Client: The target is dihydroorotase from Flavobacteriaceae, with this sequence: MKKYLIASILTLGMLTAQAQENDLANYEIKVGDTLELNEPKSGKYKYVKFPKLNFIKKRGGIGSPSDLDGEYVVVTKVRTTKKDITKIKVKRANGRKFFNAYPSMTVHFEDALGAGEVNIK

The starting minibinder is: PPLPPEYQREFNAQLRNVVAHTLGIEDPNFDVAAALAEADADDLRDIRTVMSDFRQYLLELAQ

This is the structural model for those sequences.
């Protein structure tokens, strides 16, 4: 009894999540929107674009992309390329610079969302 | 004050990195001056912010 109930709940949750994912894939991102950074299991973001870390470390800035996992960012600019790829600029929601150095970062929105690198909040 | 030559080279290398990062340029052979000429005011302000802080750091090392 319980294993079928648990399996039914998981299956229903997966279907609901799949429908929600499809709706989010059509989401029209805009300035002021908030995203949550979600580090992929590989530990390497592909569509959230980080600066080269060697200069950050030289300036006494300590950090890695993992330090931003779960942090909120706010969209400050939206640009759609000729291929309908949406590039967005984001700043940290807490007003601090990324790695104590960079006011903003770029996210390739559709791919980042589809890869689970960001969540819409 | 001007930067010593070795620090000027480091500044220029960092400028390329910061411009490429800020503008989302992936071409390793991009023309920095052309990219800056096309950048909007918000991107130029961000680039100036990073580079001003980095220049000050290099000046402190040179002292």
């Amino acid at each position: 009894m319980k294993k079928y109930l648990i399996a039914s709940i998981l299956t229903l949750g997966m279907l609901t999540a799949q429908a929600q994912e499809n709706d989010l894939a059509n989401y029209e991102i805009k300035v002021g929107d908030t995203l949550e950074l979600n580090e992929p299991k590989s530990g390497k973001y592909k569509y959230v674009k980080f600066p080269k870390l060697n200069f950050i470390k030289k300036r006494g800035g300590i950090g890695s992309p993992s330090d931003l996992d779960g942090e909120y960012v706010v969209v400050t600019k939206v640009r759609t390329t000729k291929k309908d790829i949406t590039k967005i600029k984001v700043k940290r929601a807490n007003g601090r610079k990324f790695f104590n150095a960079y006011p903003s970062m770029t996210v390739h929105f559709e791919d980042a969302l589809g890869a689970g690198e960001v969540n819409i909040k | 004050p001007p930067l010593p030559p070795e620090y000027q080279r480091e500044f220029n290398a960092q400028l390329r990195n910061v411009v490429a990062h800020t503008l989302g340029i992936e071409d390793p052979n991009f023309d920095v001056a052309a990219a800056l000429a096309e950048a909007d005011a918000d991107d130029l302000r961000d680039i100036r912010t990073v580079m001003s802080d980095f220049r000050q750091y290099l000046l402190e090392l040179a002292q």

Consultant: Every structure and every effect on binding described here comes from computation, not experiment.

Client: The first mutant changes the binder's glutamate 10 to isoleucine, aspartate 53 to glutamate and tyrosine 57 to alanine. Glu10 and Asp53 form salt bridges with target Lys58 and Lys97, respectively, while Tyr57 lies against target Arg59 and hydrogen-bonds to the Lys58 backbone. Is it expected to bind less well than the starting design?

Consultant: Yes, weaker binding is predicted. Ile10 meets target Phe55, Glu53 keeps its bridge, and Ala57 still touches Arg59. Losing both links to Lys58 may be the cost, though the mutations can't be judged separately.

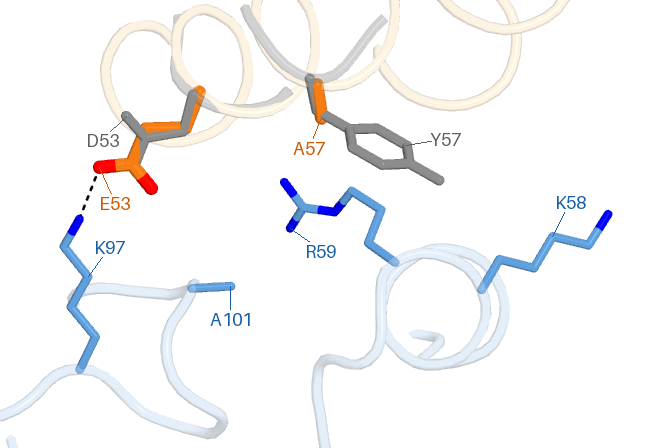
Aspartate 53 to glutamate and tyrosine 57 to alanine near target Lys58, Arg59 and Lys97, with old side chains gray, new ones orange and target residues blue. Each close-up shows one of several predicted models, with close polar atoms joined by dashes; the text follows the consensus of the predictions, so the two can differ.

Client: Binder loop residue Glu26 pairs with target Lys49. What consequence does glutamate 26 to tyrosine have?

Consultant: Predicted binding becomes weaker. The tyrosine touches target Lys46, Lys49 and His108 and bonds to the Lys46 backbone, but this apparently can't replace the charge pair.

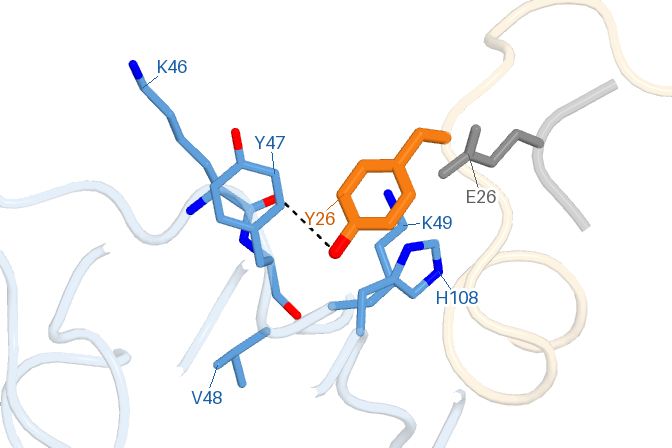
Glutamate 26 to tyrosine, with target Lys46, Lys49 and His108.

Client: His21, in the binder's first helix, nestles against target Phe50, Pro51, Tyr102 and Met105. With histidine 21 to threonine, is it predicted to bind less well?

Consultant: Yes, less well in the prediction, and the mutant can't be placed reliably. Threonine is probably too short to cover that hydrophobic patch.

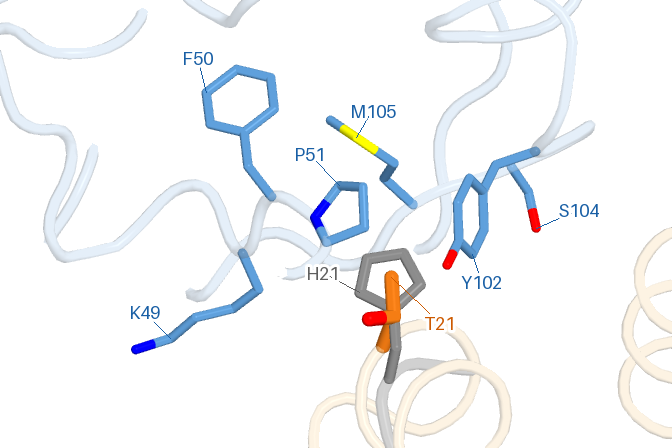
Histidine 21 to threonine, with target Phe50, Pro51, Tyr102 and Met105.

Client: On the same helix, Asn17 touches and hydrogen-bonds to target Lys52. Is asparagine 17 to aspartate deleterious?

Consultant: No, it is predicted to be advantageous, making this the best design so far. Aspartate has nearly the same shape but adds a negative charge, turning the hydrogen bond into a salt bridge, which likely explains the gain.

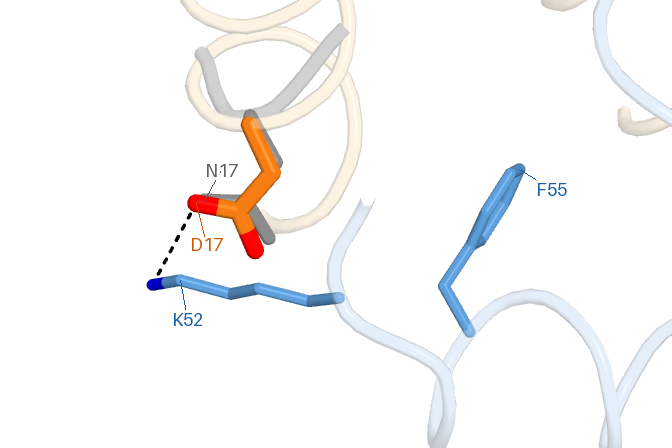
Asparagine 17 to aspartate, with target Lys52 and Phe55.

Client: Tell me whether glutamate 26 to serine, at the binder position paired with target Lys49, affects binding.

Consultant: It seems to: modelled binding weakens. Serine only grazes target Lys87. Since large and small neutral replacements both do worse, the acid's charge appears to matter.

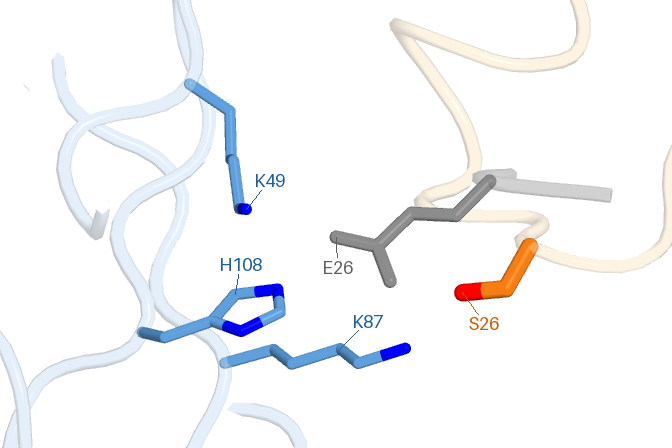
Glutamate 26 to serine, with target Lys49 and Lys87.

Client: Next come glutamine 14 to histidine, histidine 21 to phenylalanine and tyrosine 57 to tryptophan. Gln14 touches target Phe55. His21 covers the target's hydrophobic patch and bonds to its Ser104 backbone, and Tyr57 lies along target Lys58 and Arg59, bonding to the Lys58 backbone. Is this mutant expected to bind less well than the best design so far?

Consultant: No, better binding is expected, and all three carry forward. Each new ring touches the same target side chains, although both backbone hydrogen bonds go. Phenylalanine plausibly suits the greasy patch, and tryptophan offers a broader face to the long basic side chains, but no single mutation can take the credit.

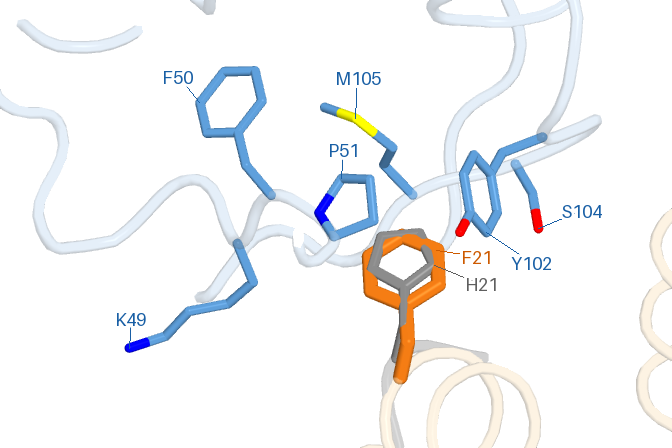
Histidine 21 to phenylalanine, with target Phe50, Pro51, Tyr102 and Met105.

Client: Binder Glu10 pairs with target Lys58, Asp43 in the third helix with target Lys77 and Lys89, and Trp57 rests on Lys58 and Arg59. What follows from glutamate 10 to serine, aspartate 43 to asparagine and tryptophan 57 to phenylalanine?

Consultant: Predicted binding becomes much weaker, with no dependable arrangement of the complex. Removing acids that face lysines is a plausible cause, though the smaller ring may contribute.

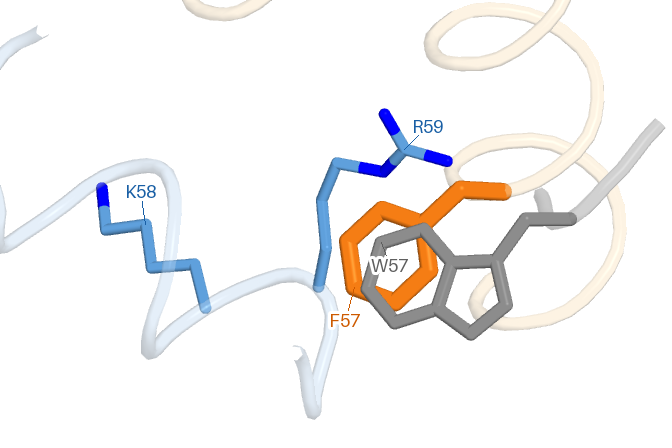
Tryptophan 57 to phenylalanine, with target Lys58 and Arg59.

Client: Gly24, in the binder loop after the first helix, only brushes target Lys87. Is the glycine 24 to aspartate mutant predicted to bind less well than the best design so far?

Consultant: No, it is predicted to bind far better, and it becomes the best design so far. Asp24 settles against target Lys87, Thr106 and His108, making a salt bridge to the lysine and a hydrogen bond to the histidine. It seems to engage a polar site that glycine, lacking a side chain, leaves unused.

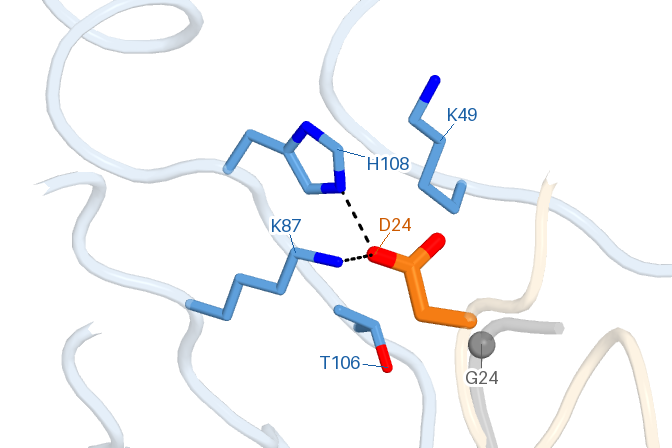
Glycine 24 to aspartate, with target Lys87, Thr106 and His108.

Client: In this design, the third helix's Asp53 makes only glancing contact with target Arg59. Is aspartate 53 to serine deleterious?

Consultant: No, it is predicted to be neutral, and Asp53 stays. Serine hydrogen-bonds to Arg59, perhaps just exchanging one modest interaction for another.

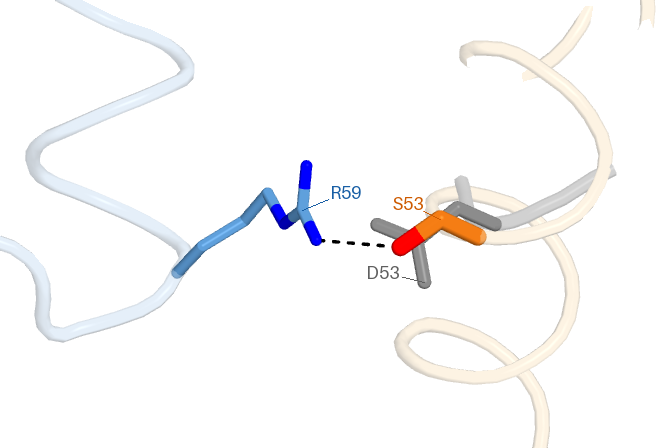
Aspartate 53 to serine, with target Arg59.

Client: Binder loop residue Asp40 forms a salt bridge with target Lys77. Tell me whether aspartate 40 to histidine affects binding.

Consultant: It seems to: computed binding weakens sharply. Histidine leans on target Arg79 instead. Without a negative charge, it is probably a poor partner for this basic region.

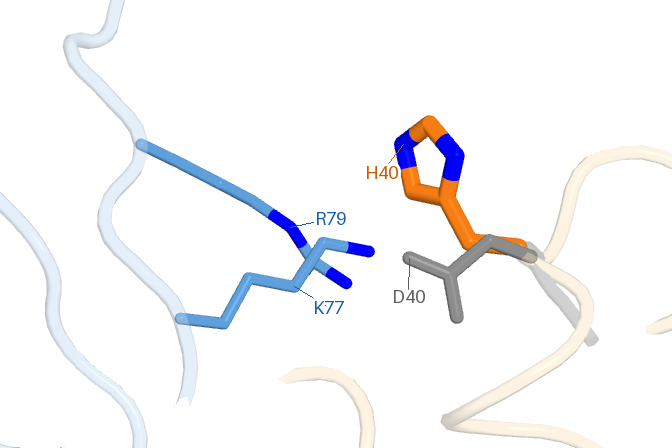
Aspartate 40 to histidine, with target Lys77 and Arg79.

Client: Binder His14 rests on target Phe55. Is weaker binding expected with histidine 14 to valine?

Consultant: No, comparable binding is expected, so histidine remains. Valine also meets Phe55, and binder Val18 regains contact with target Tyr102. A ring seems unnecessary at 14.

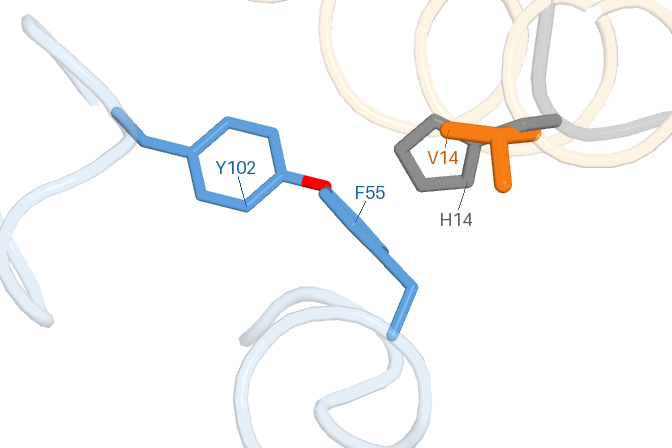
Histidine 14 to valine, with target Phe55 and Tyr102.

Client: And what consequence does histidine 14 to lysine have, at that same contact with target Phe55?

Consultant: Essentially none; predicted binding is unchanged, and His14 is kept. Lysine gives up Phe55 and hydrogen-bonds to target Tyr102, suggesting that this position accepts quite varied chemistry.

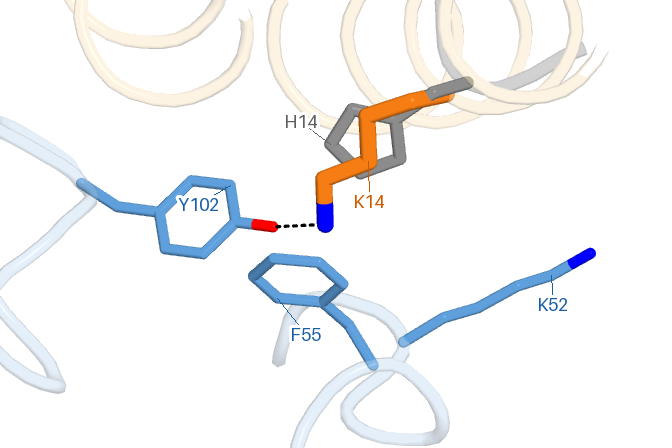
Histidine 14 to lysine, with target Phe55 and Tyr102.

Client: Take asparagine 12 to aspartate, threonine 22 to isoleucine and threonine 49 to glutamate. Asn12 has no lasting target contact, Thr22's backbone bonds to target Lys89, and Thr49 touches target Pro103. Is this mutant predicted to bind less well than the best design so far?

Consultant: No, about as well in the prediction, and none is adopted. Asp12 stays clear of the target, Ile22 keeps the backbone bond, which needs no particular side chain, and Glu49 trades Pro103 for a salt bridge with target Lys97. Small gains and losses could be cancelling.

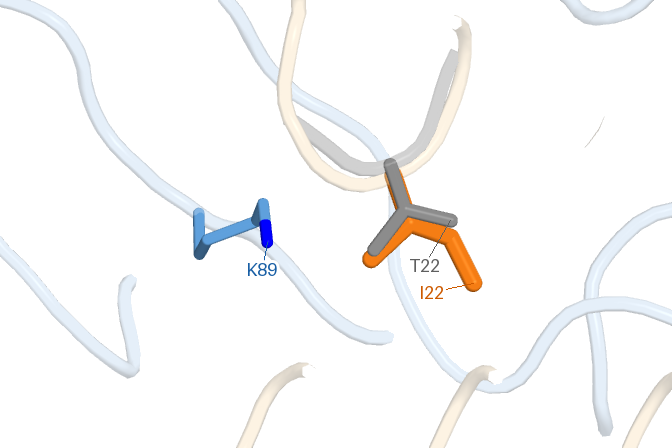
Threonine 22 to isoleucine, with target Lys89.

Client: Binder Asp17 sits against target Lys52 in a salt bridge. Is aspartate 17 to glutamate deleterious?

Consultant: No, it is modelled as neutral, so Asp17 stays. Glutamate keeps the same interactions, presumably because the flexible lysine accommodates either length of acid.

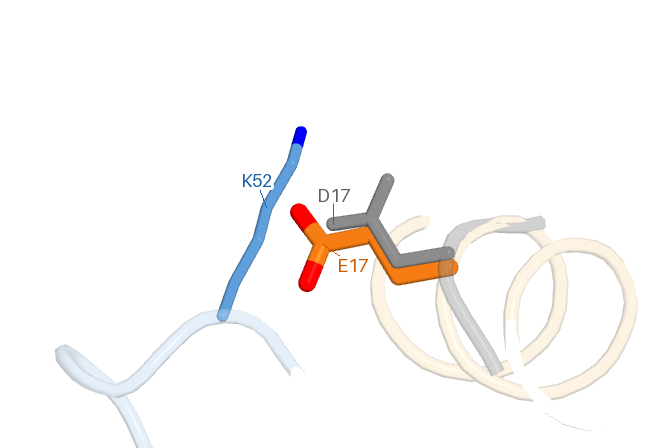
Aspartate 17 to glutamate, with target Lys52.

Client: Binder Asp24 engages target Lys87, Thr106 and His108. Tell me whether aspartate 24 to leucine affects binding.

Consultant: It seems to: predicted binding weakens greatly, and the binder's position becomes uncertain. Leucine branches like aspartate, but its side chain can form neither the salt bridge nor the hydrogen bond, so filling the space appears insufficient.

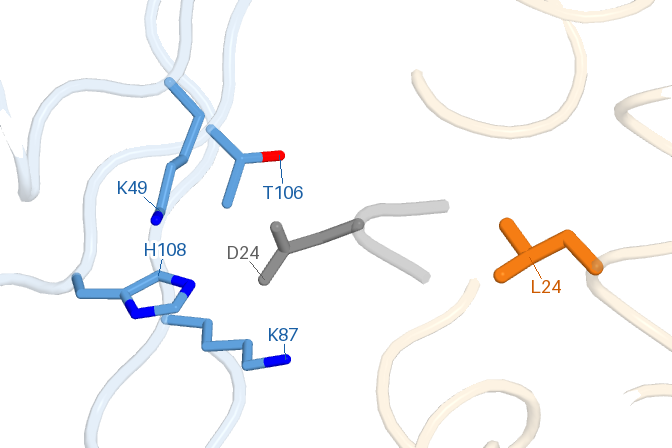
Aspartate 24 to leucine, laid onto the earlier design's pose, with target Lys87, Thr106 and His108.

Client: Consider aspartate 24 to phenylalanine, aspartate 40 to tryptophan and valine 50 to tryptophan. The acids pair with target Lys87 and Lys77, respectively, and Val50 touches target Tyr102. Is weaker binding expected?

Consultant: Yes, far weaker binding is predicted, and no trustworthy complex emerges. Both acids already look sensitive to replacement, so their loss may suffice; the effect of Trp50 can't be separated.

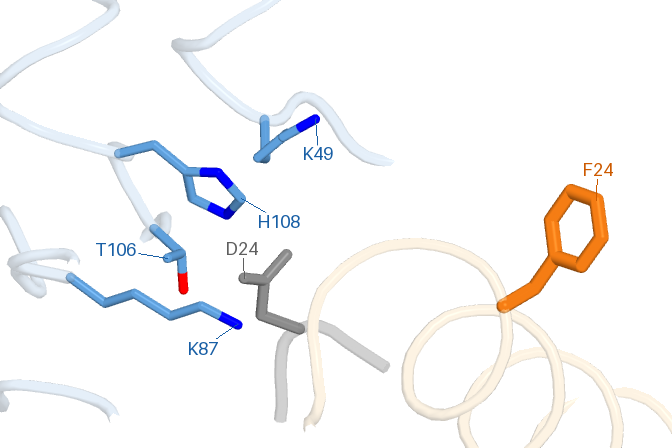
Aspartate 24 to phenylalanine, laid onto the earlier design's pose, with target Lys87, Thr106 and His108.

Client: What about threonine 22 to serine, aspartate 24 to proline and aspartate 53 to glutamate? Thr22's backbone bonds to target Lys89, Asp24 holds target Lys87 and His108, and Asp53 skims target Arg59. What is the consequence?

Consultant: Computed binding becomes much weaker. The binder shifts: Pro24 meets target Arg79, Ser22 makes only faint contacts, and binder Asp17 loses its bridge to target Lys52, although Glu53 gains one to target Lys97. Losing Asp24 is the likeliest cause, but it isn't isolated here.

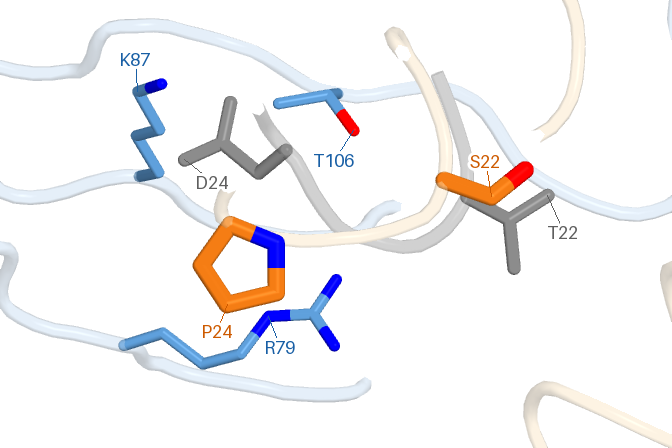
Aspartate 24 to proline and threonine 22 to serine, with the old binder laid onto the new pose near target Arg79, Lys87 and Thr106.

Client: Now phenylalanine 21 to methionine, valine 50 to lysine and aspartate 53 to tyrosine. Phe21 covers the target's hydrophobic patch, Val50 touches its Tyr102, and Asp53 skims its Arg59. Is this mutant predicted to bind less well than the best design so far?

Consultant: Yes, far less well by prediction, with no reliable binding geometry. Methionine lacks the flat ring, and Lys50 brings positive charge toward a basic surface. Either could hurt, as could Tyr53.

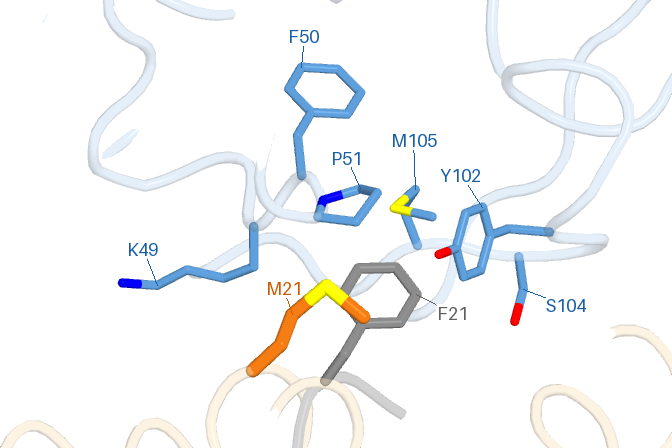
Phenylalanine 21 to methionine, with target Phe50, Pro51, Tyr102 and Met105.

Client: Is aspartate 24 to phenylalanine deleterious by itself, at the binder's contact with target Lys87, Thr106 and His108?

Consultant: Yes, it is predicted to be severely deleterious, and the complex is again poorly defined. As with leucine, a hydrophobic side chain apparently can't satisfy this polar site.

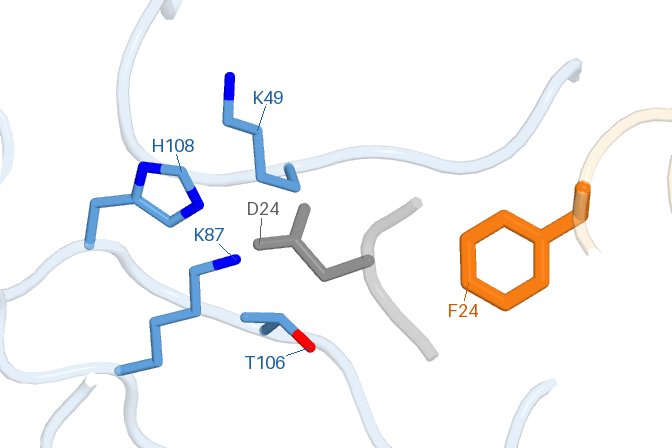
Aspartate 24 to phenylalanine, laid onto the earlier design's pose, with target Lys87, Thr106 and His108.

Client: Which design is best overall?

Consultant: The one carrying His14, Asp17, Phe21, Asp24 and Trp57, which has a confidently modelled interface and is predicted to bind far better than the start: PPLPPEYQREFNAHLRDVVAFTLDIEDPNFDVAAALAEADADDLRDIRTVMSDFRQWLLELAQ

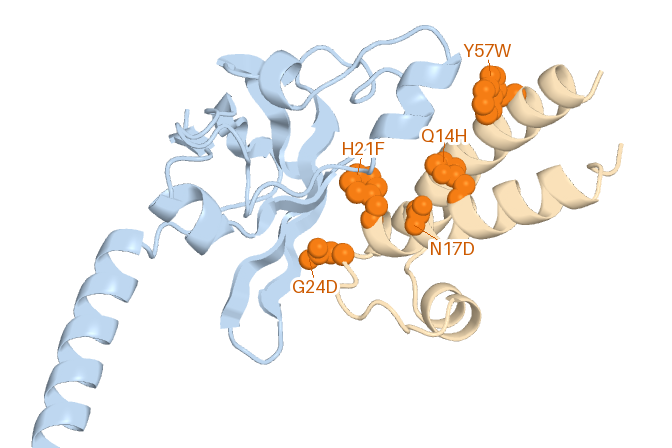
The whole final complex, with the target pale blue, the binder pale orange and the side chains that differ from the start as orange spheres.

Client: What does this target want from a binder?

Consultant: The predictions favor well-placed acids around an aromatic anchor. The clearest cases are binder Asp24, facing target Lys87 and His108, and Asp40, facing target Lys77. Position 17 takes either acid for target Lys52. Glu26 also seems worth keeping, although its bridge to target Lys49 isn't among the final contacts. So do Glu10, facing target Lys58, and Asp43, facing target Lys77 and Lys89, though these change only alongside other mutations.

The favored anchor is a ring at binder position 21, on target Phe50, Pro51, Tyr102 and Met105. The best design uses phenylalanine there and tryptophan at 57, along target Lys58 and Arg59, but their individual contributions are unresolved. Binder Asp46, Thr49 and Val50 complete the contact with the target's Tyr102 to Ser104 loop. Position 14 is permissive, and 53 accepts serine.

The predictions argue against shrinking residue 21, putting hydrophobic side chains at 24, or removing the acids that anchor the binder to the target's lysines.